# Helix 2 and helix 3 against an isochorismatase family protein

## The starting design and how it sat

The target was an isochorismatase family protein from *Oenococcus oeni*. The binder was a 94-residue minibinder built from three helices. Every structure and every binding outcome on this page was computed, not measured, so each is a prediction.

Target sequence: MSEALIVIDMQNGLEDVYQRKQLINNINKRIDQYRSKRKPLVFLQHIDENMPVFSREWSLFDDLHNQATDRYFNKYRPDSFYQTGLESFLKLNKISSIELCGAQTEYCVDTTIRAAFLSGLSNLGSKRWIFHL

Starting binder sequence: MSRRRVSEELFREMKKLFEEIRKLFEELKRLPDSEERDKALNMALNILEQFDEFKPFLRGGLVSDEEMERFLSLMREALEFIRRVLEREGFEER

Backbone model:
Amino acid sequence: MSEALIVIDMQNGLEDVYQRKQLINNINKRIDQYRSKRKPLVFLQHIDENMPVFSREWSLFDDLHNQATDRYFNKYRPDSFYQTGLESFLKLNKISSIELCGAQTEYCVDTTIRAAFLSGLSNLGSKRWIFHL
Amino acid sequence: MSRRRVSEELFREMKKLFEEIRKLFEELKRLPDSEERDKALNMALNILEQFDEFKPFLRGGLVSDEEMERFLSLMREALEFIRRVLEREGFEER
Repeated sequence: MSEALIVIDMQNGLEDVYQRKQLINNINKRIDQYRSKRKPLVFLQHIDENMPVFSREWSLFDDLHNQATDRYFNKYRPDSFYQTGLESFLKLNKISSIELCGAQTEYCVDTTIRAAFLSGLSNLGSKRWIFHL
Repeated sequence: MSRRRVSEELFREMKKLFEEIRKLFEELKRLPDSEERDKALNMALNILEQFDEFKPFLRGGLVSDEEMERFLSLMREALEFIRRVLEREGFEER
């Protein structure tokens, strides 16, 4: 288990995600585990023409186990660190290891893994990664 | 009644809630560290950052009244939670 869980793009506008129900169930198990250990939970929501801010499409899946007291960042690019508050949040909370999961993992999660590596988060011990398709 | 007039009223309400949450955020920062304080700080930060980020879209009519009402609902929920945390901690200081 890493120091924080980062959940990427689990949004209604991506309803055609392969095996959506199983993906949500697997991610909810990880969310519940991190919450039970009182570790930070962070949710990234992508914004584009098909998922405008505060639309139903932009909103997270209804059965995801997020809470209003968790941390939320919006992004306009596949890279979850680009012009978001994610890096600042991790530094302020002294978080040096993260677990990544979410929808479209081959595109958005992979790009975020590369950004985390370049920012030096992979320098301190083992990094944990989860890819879901 | 025009749709534009309704949207302006919703945006004005959002601005009012934003300013109140911003003031309470400063009060939250003065509390001793606790899990409840951290939760309230997270809710406040989420709302304040989202409002600042989306203000051009909200004012520009690029967000429907339903979407604005959804954000207003989140702002009110956050405000209620934050006030409850401050009231508990403030009661102990009295």

Most of the modelled contact came from the binder's helix 2. Its Glu35 formed a salt bridge with target Arg38, and its Glu49 formed another with target Arg71. Between them, Lys39 and Met43 lay against target Thr69, while Asn42 and Asn46 hydrogen-bonded to the backbone of the target strand and the loop before it. Further along, binder Phe54 sat among target Ile47, Val53, Phe54 and Asn74. Helix 3 added Glu67 and Phe71 near target Phe54, and Phe81 near Thr69. Helix 1 faced away from the target.

Each step below was compared with the baseline, meaning the best design so far.

## Around target Phe54

Step 1 examined R70Q. Binding to the target was predicted to be diminished by it, by a plain margin, and the baseline stayed as it was. Arg70, on helix 3, had only slight contact with target Phe54, Arg56 and Ser59; Gln70 kept just a light touch on Phe54. The shorter, uncharged side chain probably reached less of this surface. A new hydrogen bond from binder Asn46 to the backbone of Ala68 did not make up for it.

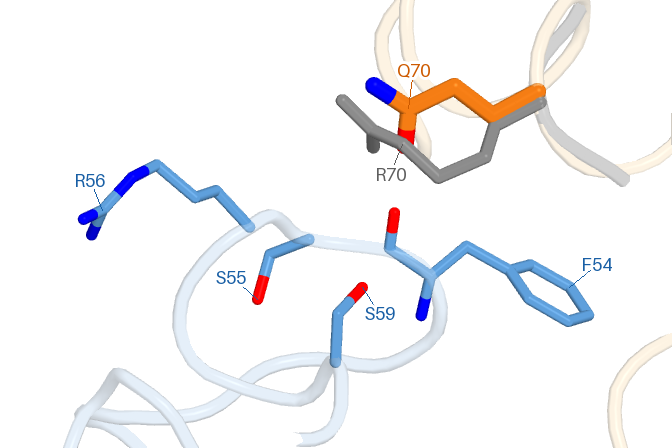
Close-up of R70Q, with the old side chain in gray, the new one in orange and target residues Phe54, Ser55, Arg56 and Ser59 in blue. The close-ups each come from a single predicted structure, whose polar contacts are dashed; the text goes by what most predictions agree on, which may be fewer bonds.

Step 2 introduced F54M and E67M together. In this binder, the pair was predicted to improve binding plainly, and both changes were carried into the baseline. On helix 2, Met54 kept contact with target Phe54 but gave up Ile47, Val53 and Asn74. On helix 3, Met67 replaced a charged side chain beside the same phenylalanine. Nonpolar methionine probably suited that aromatic neighbor better than glutamate did, though the step could not separate the two changes.

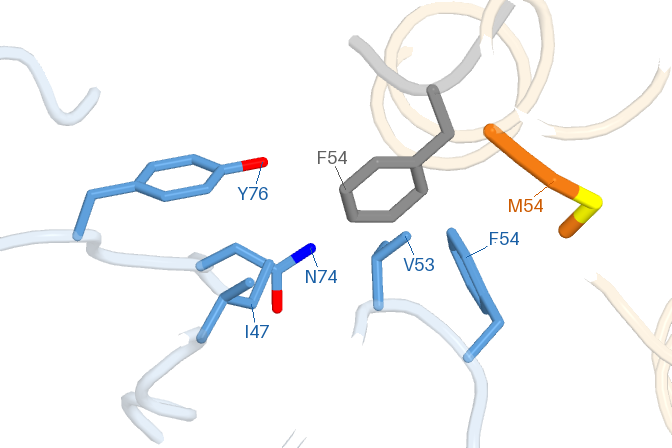
Close-up of F54M with target residues Ile47, Val53, Phe54, Asn74 and Tyr76.

Step 3 paired M14L with Q50D. Together they likely disfavored complex formation, by a large margin, and neither was kept. Residue 14, on helix 1, had no steady target contact before or after. On helix 2, Gln50 had rested on target Phe54; Asp50 touched Val53, Phe54 and Trp58 and hydrogen-bonded to Asn74. The whole binder shifted, and Glu53 lost its own hydrogen bond to Asn74. The added contacts at position 50 do not explain the poor result.

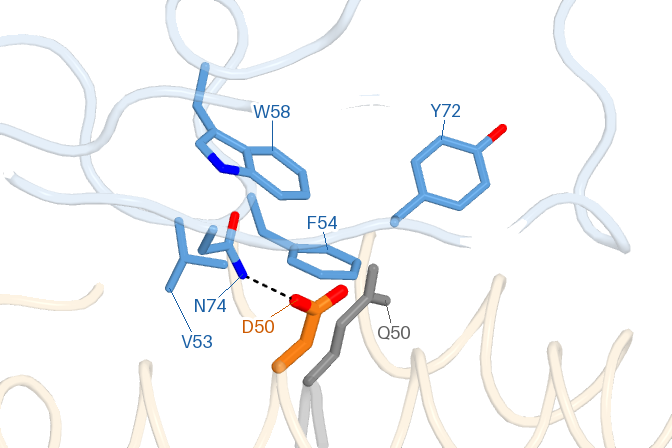
Close-up of Q50D with target residues Val53, Phe54, Trp58, Tyr72 and Asn74.

## The Thr69 contact at position 39

Step 4 examined K39H. Binding to the target was predicted to be greatly diminished by it, so Lys39 stayed. This helix 2 residue lay against target Thr69, and His39 did the same. The loss may reflect swapping a long, charged chain for a shorter ring that is mostly neutral, but the local contact gives little sign of it.

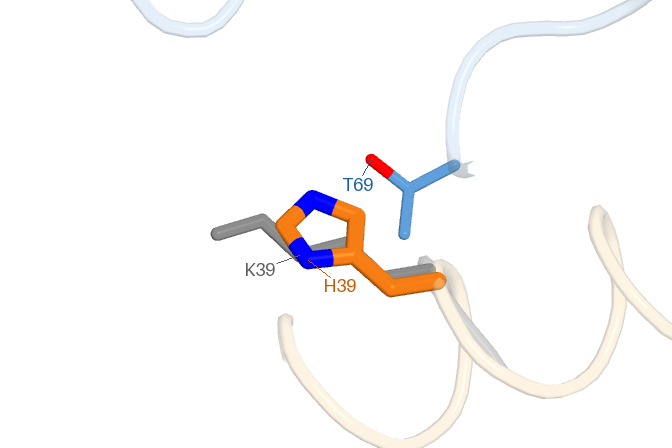
Close-up of K39H with target residue Thr69.

Step 5 introduced K39Y at the same place. In this binder, it was predicted to impair binding greatly, and the baseline was unchanged. Tyr39 could not be placed reliably in the model, so its contacts are unknown. Like histidine, it removed lysine's flexible, charged chain in favor of a ring, which may be what this spot tolerated poorly.

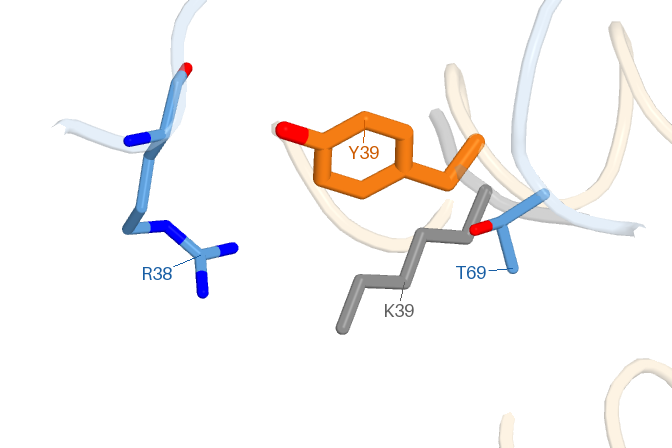
Close-up of K39Y with target residues Arg38 and Thr69.

## The strand from Arg71 to Asn74

Step 6 tested E49Q. The change likely disfavored complex formation, by a large margin, and was dropped. Glu49, on helix 2, held a salt bridge with target Arg71. Gln49 still hydrogen-bonded to Arg71 and added a hydrogen bond to the backbone of Tyr72, but it carried no charge. Losing the attraction between opposite charges is the likeliest reason.

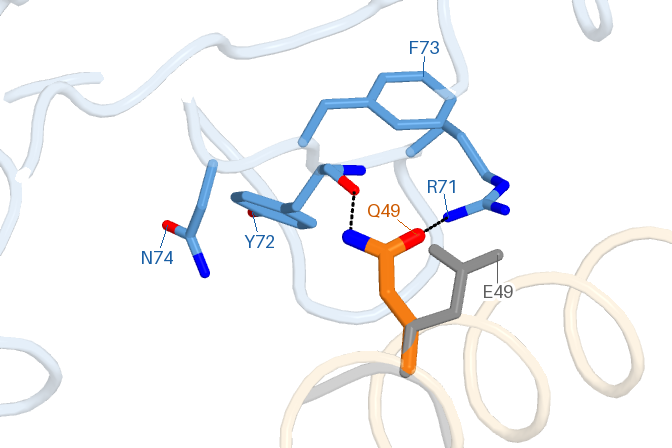
Close-up of E49Q with target residues Arg71, Tyr72, Phe73 and Asn74.

Step 7 examined N46D and M54F together. Binding to the target was predicted to be greatly diminished by the pair, and neither was kept. Asn46 had hydrogen-bonded to Arg71 and to the backbone of Ala68, Asp70 and Tyr72, while Met54 had rested on target Phe54. Neither new side chain could be placed reliably. Trading a neutral amide for a charged acid may have upset the backbone bonding, but M54F could also have contributed.

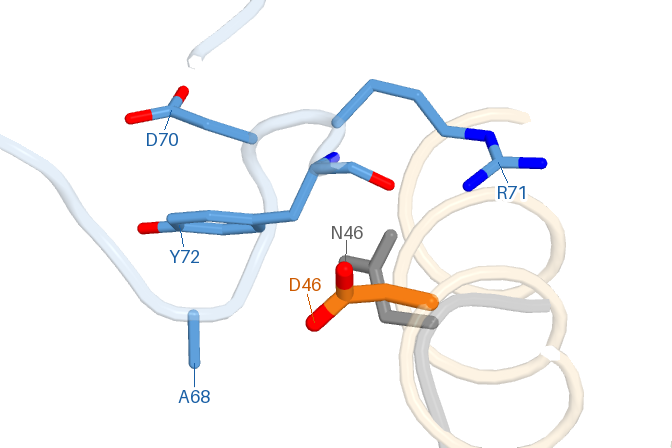
Close-up of N46D, the variant laid onto the earlier design's pose, with target residues Ala68, Asp70, Arg71 and Tyr72.

Step 8 introduced M54Q. In this binder, it was predicted to impair binding greatly, and Met54 stayed. Gln54 left target Phe54 for Val53 and a hydrogen bond to Tyr76. The binder shifted, and Glu53, Phe57 and Val63 lost contacts with Asn74, Val53 and Phe54 respectively. A polar side chain was probably a poor substitute beside a nonpolar aromatic residue.

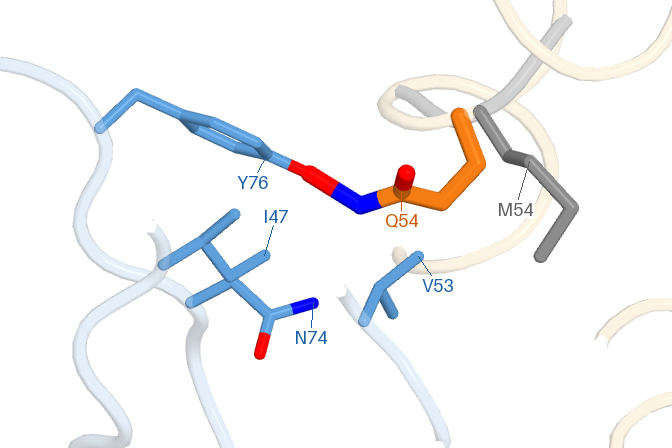
Close-up of M54Q, the old binder laid onto the new pose, with target residues Ile47, Val53, Asn74 and Tyr76.

Step 9 tested L45D. The change likely disfavored complex formation, by a plain margin, and was not adopted. Leu45, on helix 2, lay along target Arg71, and Asp45 stayed against it without forming a salt bridge in the model. The loss of nonpolar surface may have mattered more than the added negative charge.

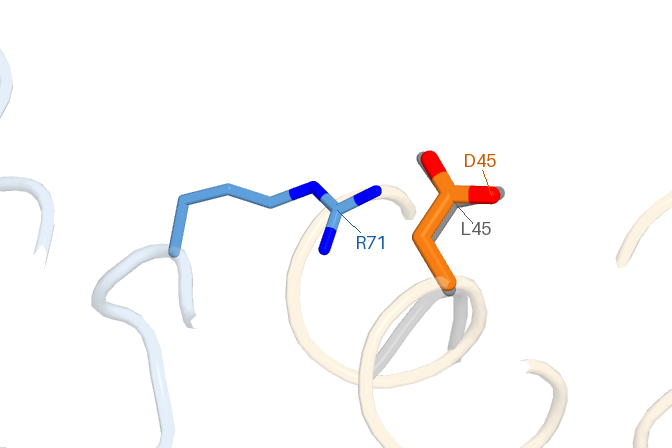
Close-up of L45D with target residue Arg71.

Step 10 examined E49I. Binding to the target was predicted to be greatly diminished by it, and Glu49 remained. The position of Ile49 was uncertain, but a nonpolar side chain cannot form the salt bridge that Glu49 made with Arg71. That loss probably accounts for much of the result.

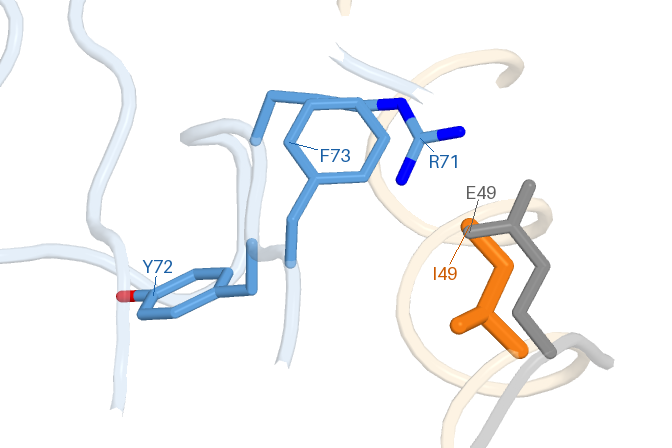
Close-up of E49I, the variant laid onto the earlier design's pose, with target residues Arg71, Tyr72 and Phe73.

Step 11 introduced N42K. In this binder, it was predicted to impair binding greatly, and the baseline did not move. Asn42, on helix 2, had hydrogen-bonded to the backbone of Thr69 and touched Arg71. Lys42 had no dependable position. It brought a positive charge close to target Arg71, where repulsion is a plausible cause.

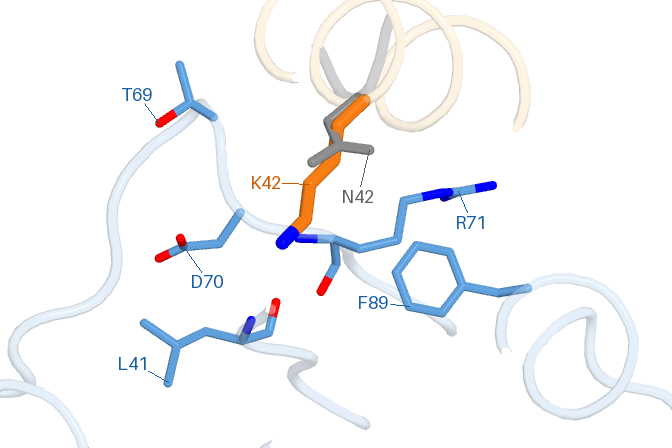
Close-up of N42K with the variant laid onto the earlier design's pose and target residues Leu41, Thr69, Asp70, Arg71 and Phe89.

## The two ends of the helix 2 contact

Step 12 paired E35Q with F57L. Together they likely disfavored complex formation, by a plain margin, and both were dropped. At one end, Gln35 still touched target Arg38 but lost the salt bridge Glu35 had made. At the other, Leu57 met Val53 only slightly, where Phe57 had sat firmly. Lost charge and lost aromatic bulk are both plausible causes, and the step could not divide them.

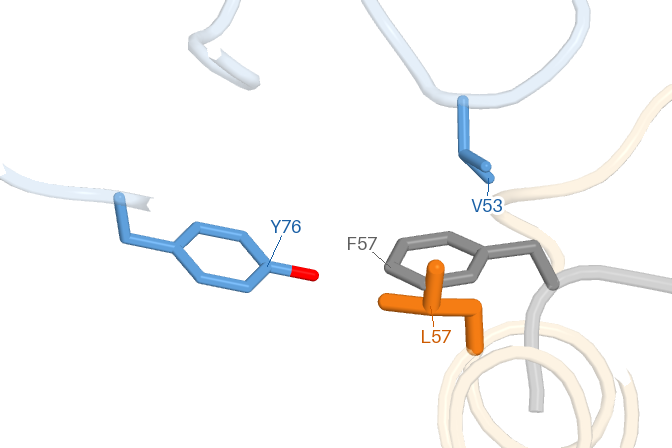
Close-up of F57L with target residues Val53 and Tyr76.

Step 13 examined E53D. Binding to the target was predicted to be plainly enhanced by it, and Asp53 joined the baseline. The shorter acid kept both the hydrogen bond and the contact with target Asn74. Nearby, Phe57 gained Ile47, Asp48 and Pro52, while Asn46 lost its bond to the Ala68 backbone and Val63 lost Phe54. Keeping the charge on a shorter chain may have let Phe57 settle more fully.

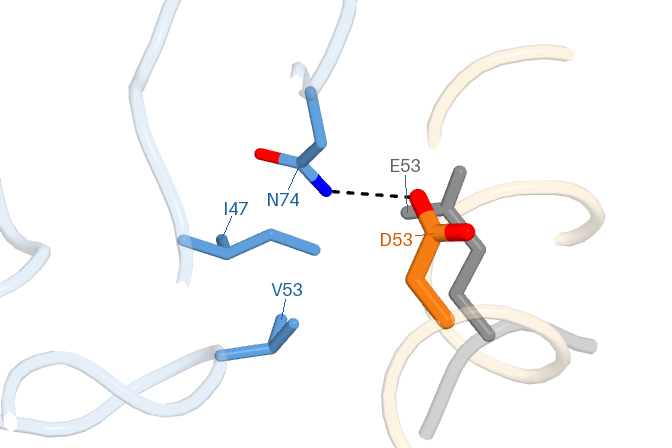
Close-up of E53D with target residues Ile47, Val53 and Asn74.

Step 14 introduced Q50D and F71M together. In this binder, the pair was predicted to impair binding greatly, and neither was kept. Both new side chains still touched target Phe54, and Asp50 gained a hydrogen bond to Asn74. Elsewhere, Met43 lost Thr69 and Phe57 lost Asp48. An extra negative charge beside Asp53 may have been unfavorable, but the contacts do not settle it.

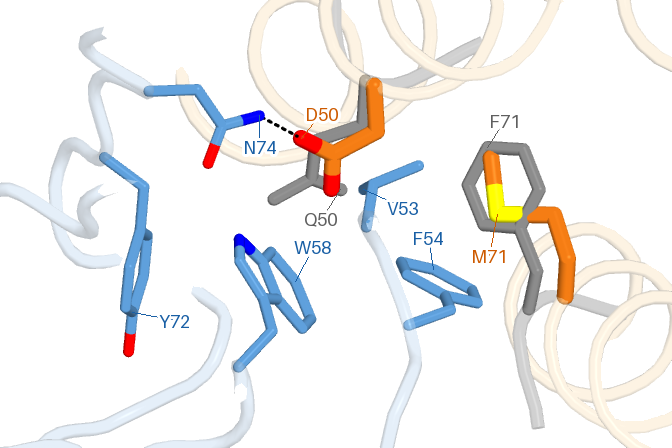
Close-up of Q50D and F71M with target residues Val53, Phe54, Trp58, Tyr72 and Asn74.

Step 15 paired M43A with F57N. Together they likely disfavored complex formation, by a large margin, and the baseline stood. Met43 had covered Ala68 and Thr69, but Ala43 only grazed Ala68. Phe57 had reached Ile47, Asp48, Pro52 and Val53, but Asn57 kept only a faint touch on Val53. Both changes removed nonpolar bulk, which probably explains the loss without showing which mattered more.

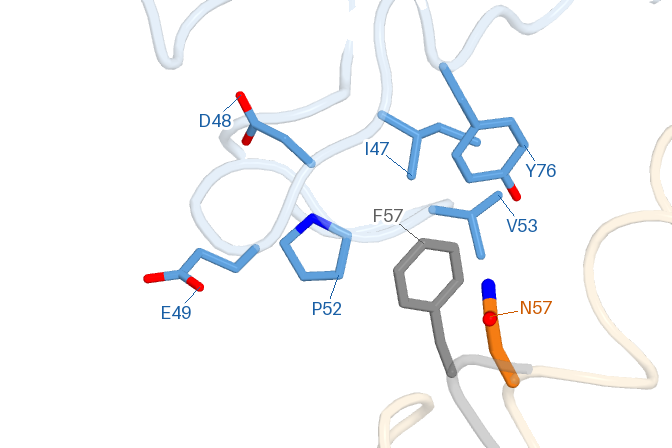
Close-up of F57N with target residues Ile47, Asp48, Glu49, Pro52, Val53 and Tyr76.

## Helix 3, and back to the middle of helix 2

Step 16 examined E80G. Binding to the target was predicted to be essentially unaffected by it, and Glu80 was retained. This helix 3 residue had no steady target contact, and neither did Gly80, so there was little at the interface to lose.

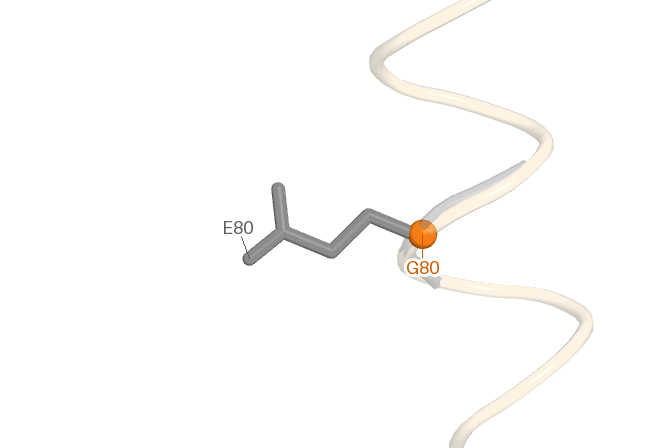
Close-up of E80G, with no target residue near enough to be drawn.

Step 17 introduced E49D and F71M together. In this binder, the pair was predicted to have no real effect on binding, and the baseline was left alone. Asp49 preserved the salt bridge with target Arg71, and Met71 still lay against Phe54. Keeping the charge at one position and a nonpolar side chain at the other probably explains the even result.

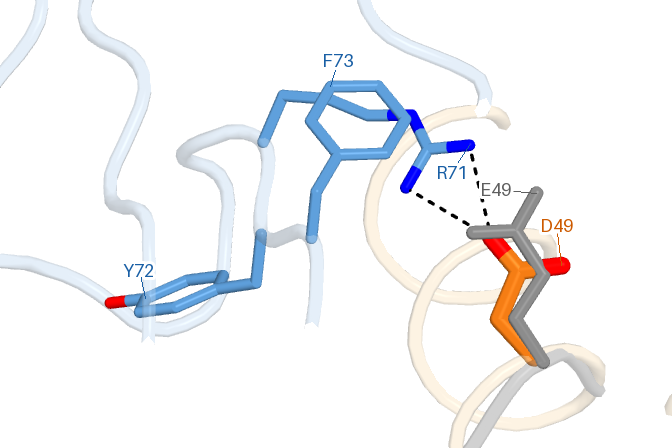
Close-up of E49D with target residues Arg71, Tyr72 and Phe73.

Step 18 paired K15R with M43A. Together they likely disfavored complex formation, by a large margin, and neither was adopted. Residue 15, on helix 1, had no steady target contact before or after. Ala43 again barely met Ala68 and lost Thr69, so the missing methionine bulk is the likelier cause.

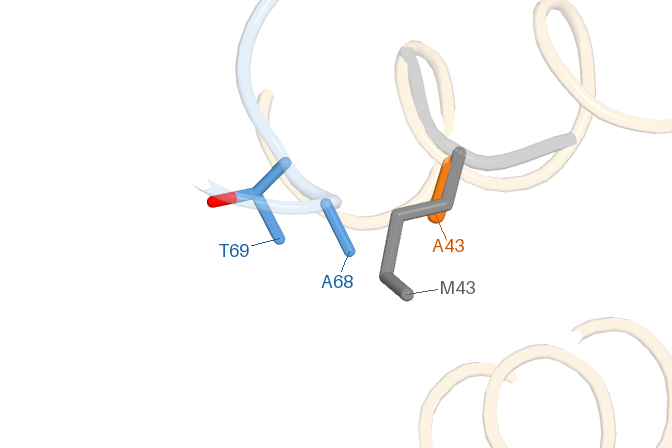
Close-up of M43A with target residues Ala68 and Thr69.

## The final design

The best design was the baseline from step 13, which carried F54M, E67M and E53D. It was predicted to bind far better than the starting design.

Final binder sequence: MSRRRVSEELFREMKKLFEEIRKLFEELKRLPDSEERDKALNMALNILEQFDDMKPFLRGGLVSDEMMERFLSLMREALEFIRRVLEREGFEER

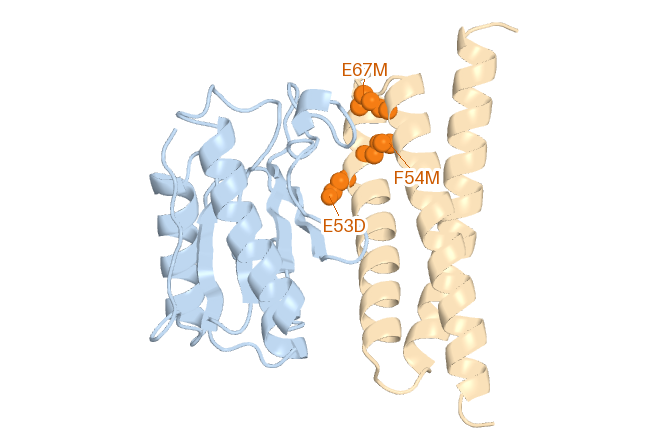
The whole final complex, with the target in pale blue, the binder in pale orange and the side chains that differ from the start as orange spheres.

## What this target wants from a binder

The predictions favor a helix that meets target Arg71 with an acid at position 49. Glutamine and isoleucine both fared far worse there, while aspartate, tested alongside F71M, held level. They also favor keeping Asn42 and Asn46, whose side chains bond to the target backbone, although N46D was tested only with M54F. Leu45 and Lys39 also looked worth keeping; the reason at Lys39 is less clear.

Near target Phe54, the predictions favor nonpolar side chains. Methionine at 54 and 67 came in as a pair, and glutamine at 54 did badly. Position 71 seemed to accept methionine. Q50D lost heavily in both of its pairings, so an acid at 50 is best avoided, even though it gained contacts. Arg70 is better left as arginine.

Bulk appears to matter at Met43 and Phe57, though every trimming there came with a second change. Aspartate suited position 53, and Glu35 probably helps through Arg38.

Contact lists alone were a weak guide. The bond from Asn46 to the Ala68 backbone came and went in better and worse designs alike.